Interviewer: The target is an N-acetyltransferase from Corallincola.

Its sequence: MGTLCCSTRINYHPVNEQHLHALVALDSDPEVMRYINGGNPTPVQHYRERVLPRWQALAERASHLGFFVMEHQEDGRILGWVHNRPFVDAKGDETGELELGYRLFRCEWGQGYAKEAAAWVLNNSKQRKEASKLVAIAMPDNLASIAVMRHVGMSKEHSYTHATGVEVVKYSCQLD

The starting nanobody, numbered sequentially along its chain: EVQLVESGGGLVQAGGSLRLSCVASGIDISDYAMAWYRQPPGNERDWVATIDGDILRYADSVKGRFTVSRDNAKNTLYLQMNSLEPEDTATYYCWDVDLRIWGQGTLVTVSS

The predicted pose of the binder on its target:
């Protein structure tokens, strides 16, 4: 039986304390954060005290849930992260759907890593048989993110205002 | 032990003003994304306003009438509501965007 902890080029590790400085470095790049928070840096203490415990709690609910650091198999470099988590809709309610998300270092863009990680999340979500859909959201002009969604077979559902106050488009695909 | 507690709701005449407060305990809300939502009677919750660092965003229906702000020293989020209309009648909730934590809500009723 093959491991669910890797894909063709990438090893996936549940996020932990050893990754904090990589997470801070990732979110310090304004181009990475362009469609997220306008490029504002996030201090390491915020990750340690608020974000990391919340992300780790997802893994306690189920092993396929959480944030996973993407490590390249060739040289061990950190590419970014990918998540599988409960989707929260426009009303702020969990819908029972799963949400795919990812964030990669800018120097790692254009290599197909996000598409590879998205496919890995989709496959794991199907194997679990716990939700009917995998969902992803992006700002409408984030064409690179939408291309990843389309690559894994997602279709556009609708647009809505995210809790950050920005307009996002929702894509999804069936898991059953 | 994390809690968000809204207050300041009540009955107000159309054209009036109210200021809602959301006091956070167990977490520091300084500089993090915080939002106000509202749920009109018999309807779904709707987004109202968000403060994210220095960025302020508002639903079209409240632009120019409502102002979101916070006081970091008091760990409190505010919603100043002016020129209230009967359509603003709702239970108002604060929401920590990143942690996905709701307050308990405060009812605002605007009479015509």
């Amino acid at each position: 039986m093959g491991t669910l902890c890797c894909s063709t080029r990438i090893n996936y590790h549940p996020v932990n304390e050893q990754h904090l400085h990589a997470l801070v470095a990732l979110d310090s790049d304004p181009e990475v954060m362009r469609y997220i928070n306008g490029g504002n840096p996030t201090p390491v203490q915020h990750y340690r005290e608020r974000v990391l415990p919340r992300w780790q709690a997802l893994a306690e609910r189920a092993s396929h849930l959480g944030f996973f650091v993407m490590e390249h198999q060739e040289d061990g470099r950190i590419l970014g992260w990918v998540h599988n988590r409960p989707f929260v809709d426009a009303k702020g309610d969990e819908t029972g759907e799963l949400e795919l998300g990812y964030r990669l270092f800018r120097c790692e863009w254009g290599q197909g890593y996000a598409k590879e990680a998205a496919a890995w999340v989709l496959n794991n979500s199907k194997q679990r048989k716990e939700a009917s859909k995998l969902v992803a959201i992006a700002m409408p002009d984030n064409l690179a993110s939408i291309a990843v969604m389309r690559h894994v077979g997602m279709s556009k559902e609708h647009s809505y205002t995210h809790a950050t106050g920005v307009e996002v488009v929702k894509y999804s695909c069936q898991l059953d | 032990e994390v809690q968000l507690v809204e207050s300041g709701g009540g009955l107000v005449q159309a054209g009036g003003s109210l200021r809602l407060s959301c006091v956070a305990s167990g977490i520091d809300i300084s500089d993090y994304a915080m939002a106000w939502y509202r749920q009109p009677p018999g309807n779904e919750r709707d987004w109202v306003a968000t403060i994210d660092g220095d960025i302020l965003r508002y639903a079209d229906s409240v632009k120019g009438r409502f102002t979101v702000s916070r006081d970091n020293a008091k760990n409190t989020l505010y919603l100043q509501m002016n020129s209230l209309e009967p359509e603003d009648t709702a239970t108002y909730y604060c929401w920590d965007v990143d942690l996905r934590i709701w307050g308990q809500g405060t009812l605002v009723t605007v009479s015509s």

Designer: Every structure and every change in binding here is a prediction, not a measurement.

Interviewer: Is Y32->F with L99->K likely to strengthen binding?

Designer: No, the pair is predicted to weaken it. In CDR1, F32 still rests against target H46 and R50 but lacks the hydroxyl that hydrogen-bonds to H46. In CDR3, L99 lies against target R50 and R54, whereas K99 only grazes R54. Lysine may be unwelcome beside those arginines, though either edit could be responsible.

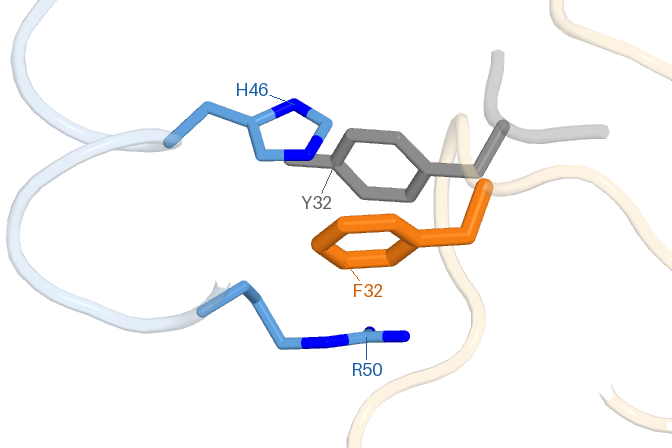
Y32->F beside target H46 and R50, with the old side chain gray, the new one orange and target residues blue. These views use one predicted model apiece and draw its polar contacts as dashes; the text follows the consensus of the predictions, so the two can differ.

Interviewer: Would leaving out D28->T mean missing a better binder?

Designer: Yes, it is predicted to bind better, and it becomes the reference, the design that edits build on. This CDR1 residue hydrogen-bonds to target R50 through its backbone both before and after, so its contacts don't explain the gain.

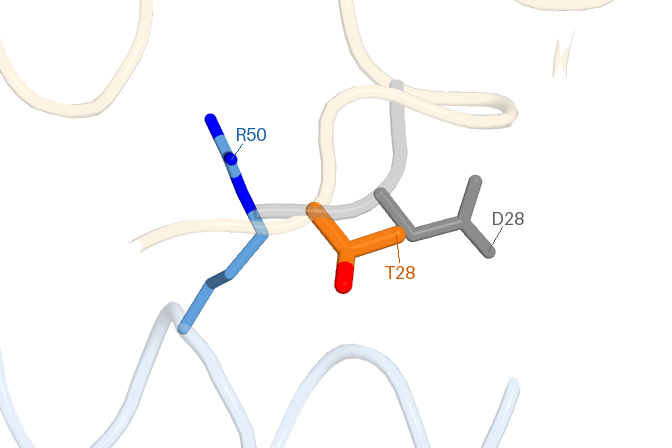
D28->T beside target R50.

Interviewer: How does the variant with Y32->D and A35->F bind compared with the reference?

Designer: Far more weakly, by prediction. In the reference, Y32 leans on target H46 and R50, and A35 just brushes target A163. The variant has no reliable placement, so I can only suspect the lost ring at 32 or the added bulk at 35.

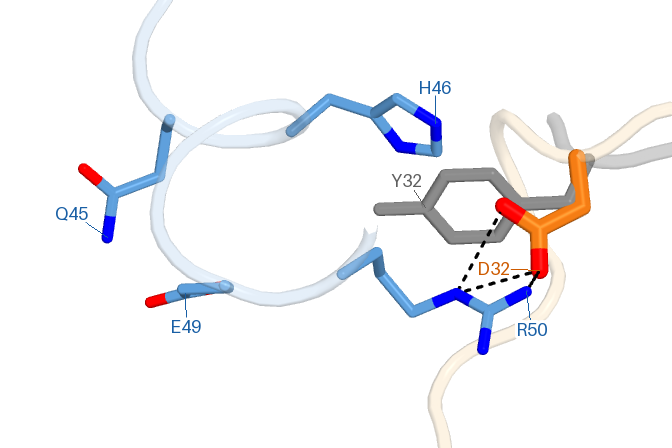
Y32->D with target Q45, H46, E49 and R50.

Interviewer: What would you anticipate from D96->G with L99->T?

Designer: A decline in predicted binding. CDR3 loses both the D96 salt bridge to target R50 and the L99 packing against R50 and R54. In CDR1, D31 picks up target H46 and R50 as T28 and Y32 let go, which apparently doesn't compensate.

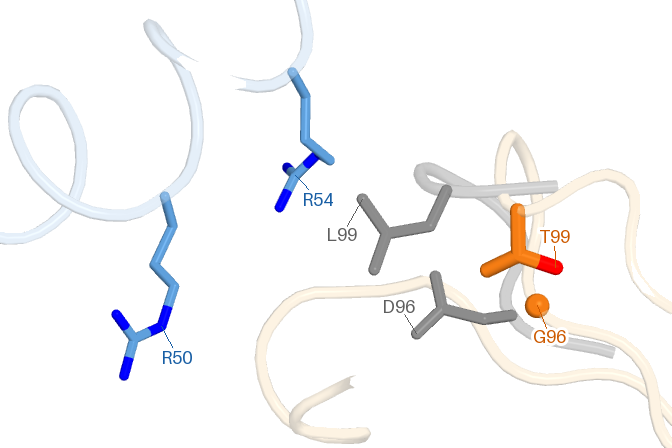
D96->G and L99->T with target R50 and R54.

Interviewer: Y32->A with R57->Y: keep or toss?

Designer: Toss; computed binding worsens sharply. A32 hardly reaches target R50 and loses H46. In CDR2, R57 hydrogen-bonds to the backbone of target T164 and lies along G165 and V166; tyrosine touches T164 and G165 without that bond. Either loss could matter, despite a new contact between binder Y37 and target K91.

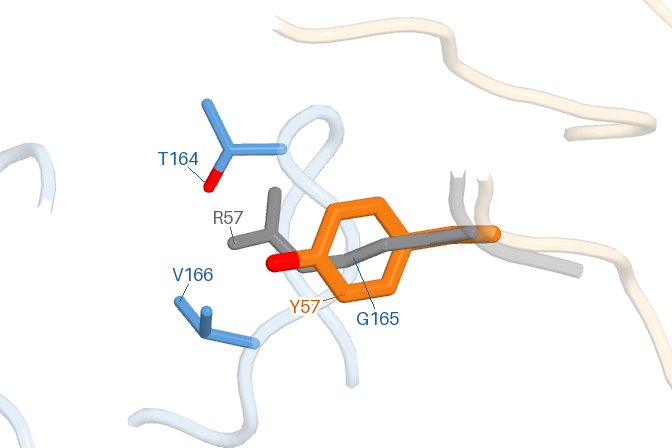
R57->Y with target T164, G165 and V166.

Interviewer: Is A33->P a help, a hindrance or neither?

Designer: A large hindrance, as modelled. A33 in CDR1 has no lasting target contact, while proline sits against target T164. That added contact doesn't explain the drop. Proline's rigid ring may fit poorly among its present neighbours.

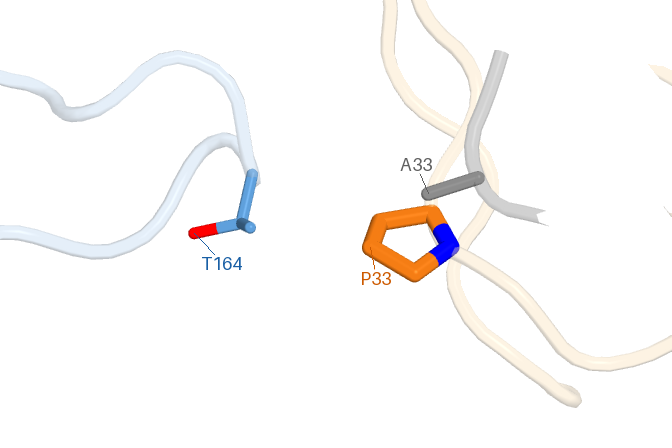
A33->P beside target T164.

Interviewer: Is T50->Y with R57->L likely to strengthen binding?

Designer: No, predicted binding is much weaker. Binder T50 and R57, both in CDR2, hydrogen-bond to the target backbone at A163 and T164 respectively. Leucine's side chain cannot make such a bond, and tyrosine may be too large, but the variant's position is too uncertain to tell.

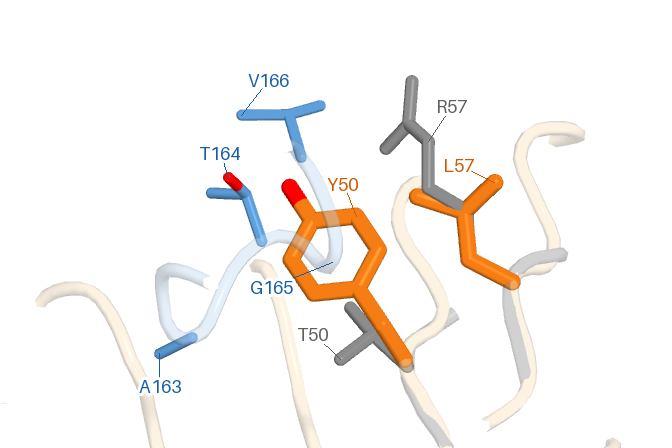
T50->Y and R57->L laid onto the earlier design's pose, with target A163, T164, G165 and V166.

Interviewer: If I skip V97->D with D98->T, do I miss a better binder?

Designer: No, drop it; expected binding falls steeply, and no dependable complex emerges. In the reference CDR3, V97 rests on target A163, while D98 only skims target H46, R50 and R54. A charge replacing that hydrophobic contact could be costly, though the two edits aren't separated.

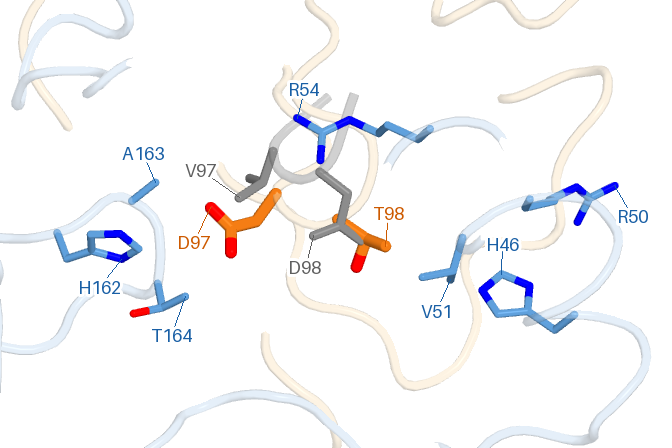
V97->D and D98->T with target residues including H46, R50, R54 and A163.

Interviewer: How does the variant with L99->F and R100->T compare with the reference?

Designer: It is predicted to bind far more weakly. Binder R100 forms a salt bridge with target E99, hydrogen-bonds to the P86 backbone and lies against V88; threonine keeps only a faint touch on V88. F99 holds target R54 but loses R50, and binder D96 loses its salt bridge. Removing a positive charge near target R85 apparently can't offset all that.

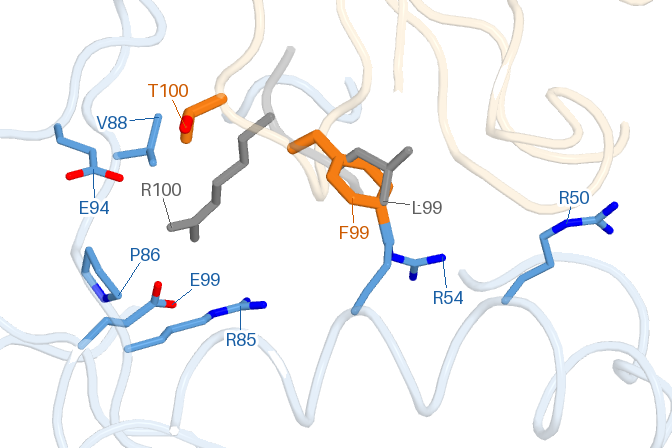
L99->F and R100->T with target R50, R54, R85, P86, V88 and E99.

Interviewer: What would you expect from D52->E with D96->L?

Designer: A large decline in modelled binding. D52 in CDR2 scarcely meets target T164, and the longer glutamate reaches target N37 and G38. But L96 gives up the salt bridge to target R50, a plausible cost, and binder G26 replaces T28 in bonding to that arginine.

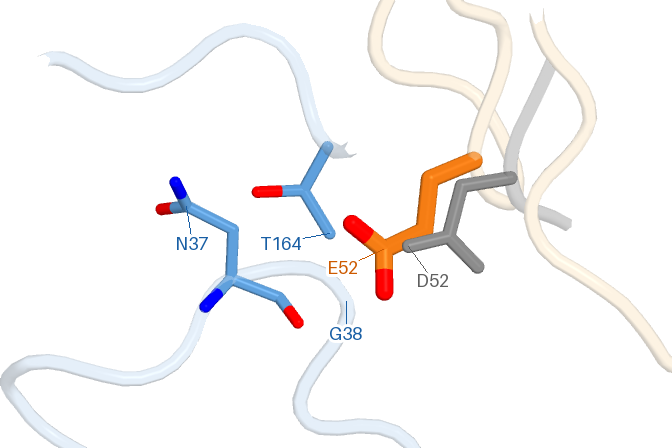
D52->E with target N37, G38 and T164.

Interviewer: A33->P with T50->A: keep or toss?

Designer: Keep; predicted binding improves, and both edits join T28 in the reference. Binder A50 loses threonine's hydrogen bond to the target A163 backbone but stays against T164, which P33 only brushes. Binder T28 and S30 settle against target R50, T28's backbone bond moves to R54, and Y32 leaves H46 and R50.

Since proline alone does so poorly, its effect depends on binder position 50. The smaller alanine may make room for it near target T164, although no variant shows what alanine does alone.

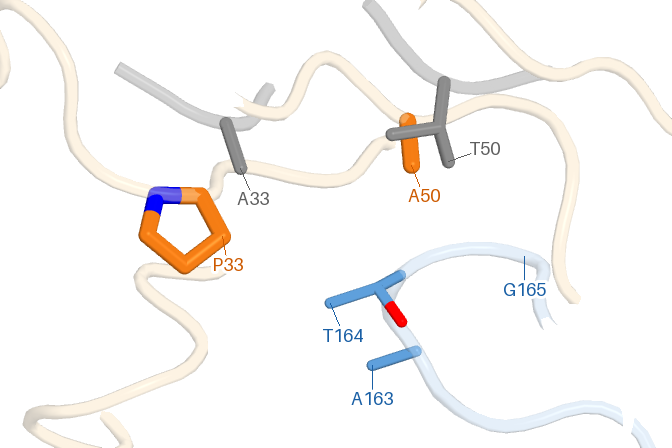
A33->P and T50->A with target A163, T164 and G165.

Interviewer: What's your verdict on M34->L: help, hindrance or neither?

Designer: Neither, by prediction, so the reference stands. Neither side chain at this CDR1 position holds a target contact. Binder Y32 returns to target H46 and R50 while T28 and S30 stop packing there, with no evident net effect.

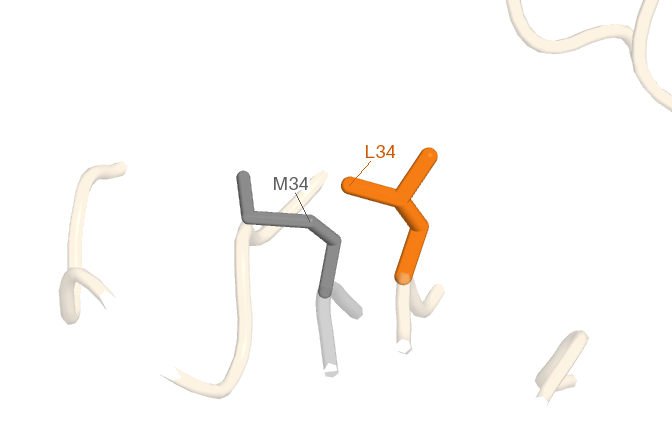
M34->L, with no target residue close enough to draw.

Interviewer: Is T28->W with I29->T likely to strengthen binding?

Designer: No, it is predicted to be about neutral, and isn't kept. The binder shifts: W28 loses threonine's contacts with target R50 and R54, while position 29 trades a light touch on R54 for packing against P43 and H46. Other new contacts, including binder V2 against target R50, may balance the losses.

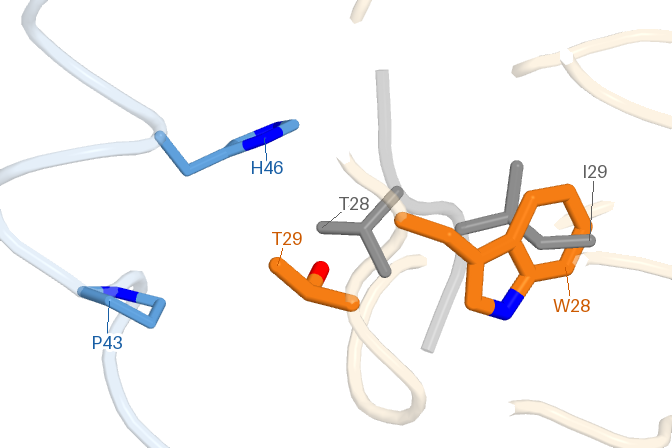
T28->W and I29->T with target P43 and H46, the old binder laid onto the new pose.

Interviewer: Would omitting L99->K on its own mean missing a better binder?

Designer: No, drop it; computed binding declines. In this reference, L99 nestles against target R54, A57 and L58, and its backbone hydrogen-bonds to R61. Lysine contacts only target R50. With the edit isolated, I infer that this partly hydrophobic, arginine-rich surface suits leucine better than another positive charge.

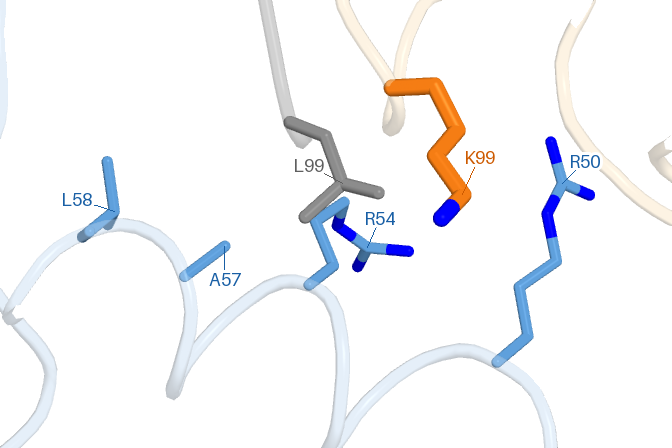
L99->K with target R50, R54, A57 and L58.

Interviewer: Describe how the variant with L99->R and R100->L binds relative to the reference.

Designer: Much more weakly, the prediction says, with no trustworthy placement. Arginine at 99 would bring positive charge toward target R54, and leucine at 100 couldn't keep the polar bonds to target E99 and P86. Both explanations are inferred from the reference.

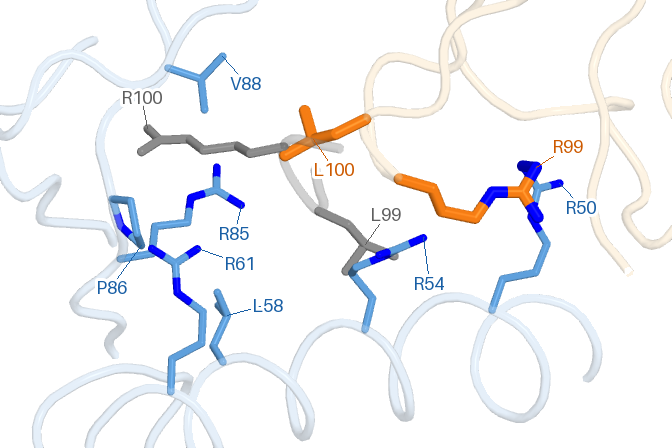
L99->R and R100->L with target R50, R54, L58, R61, R85, P86 and V88.

Interviewer: What outcome would you anticipate for I27->W?

Designer: Essentially no change in predicted binding, so isoleucine stays. I27 in CDR1 touches target R54, whereas tryptophan lies against H46 and R50. Binder T28 and S30 lose their hold on that helix, so this looks like an even exchange.

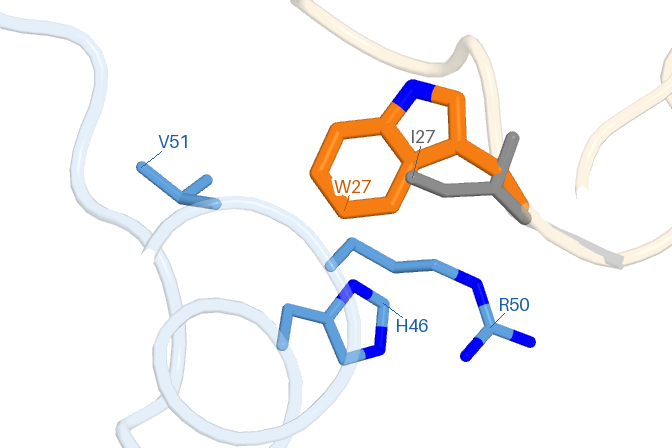
I27->W with target H46, R50 and V51, the old binder laid onto the new pose.

Interviewer: L56->T with D98->E: keep or toss?

Designer: Keep; modelled binding improves, making this the reference. D98 only grazes target R54 and R85, while the longer E98 forms a salt bridge with R50. Binder D96 also regains its bridge to R50, and Y32 returns to H46 and R50. Position 56 in CDR2 has no stable target contact either way. Charge pairing is a plausible explanation, but T56 could contribute indirectly.

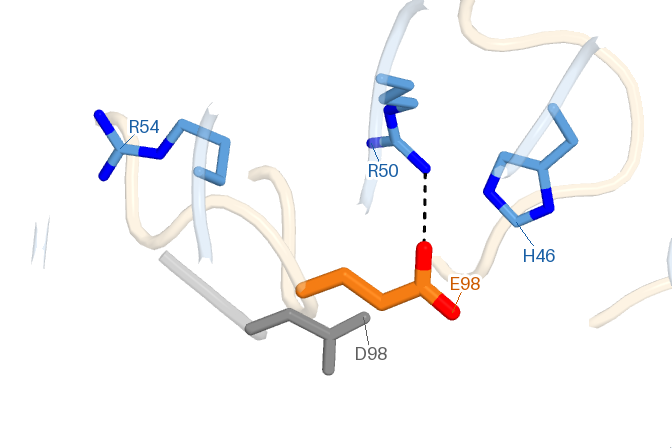
D98->E with target H46, R50 and R54.

Interviewer: Which design is best overall?

Designer: The one carrying D28->T, A33->P, T50->A, L56->T and D98->E. It is predicted to bind far better than the start, with a confidently modelled interface.

Its sequence: EVQLVESGGGLVQAGGSLRLSCVASGITISDYPMAWYRQPPGNERDWVAAIDGDITRYADSVKGRFTVSRDNAKNTLYLQMNSLEPEDTATYYCWDVELRIWGQGTLVTVSS

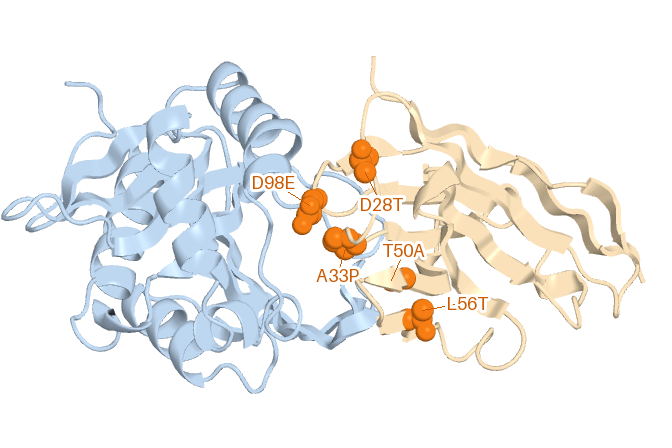
The final complex, with the target pale blue, the binder pale orange and side chains that differ from the start as orange spheres.

Interviewer: What does this target want from a binder?

Designer: The predictions favor acidic and hydrophobic side chains around target H46, R50 and R54. Binder D96 and E98 pair with R50, Y32 lays its ring against H46 and R50, and L99 adds nonpolar packing. Binder position 100 appears to want arginine, which reaches target E99 and the P86 backbone despite nearby R85.

Along target residues 161 to 166, the favored design uses hydrophobic V97, hydrogen bonds from W47 and R57 to the target backbone, and a small A50 together with P33. Its framework also pairs E44 with target K91 and R45 with target D93, while Y37 and W102 rest on the same loop, though no edit tests those contacts.

The predictions argue against lysine at binder position 99, and against P33 while binder T50 remains. They also disfavor variants that remove Y32, R57, D96, V97 or R100, or put a bulky residue at binder position 50, although that evidence comes from paired edits.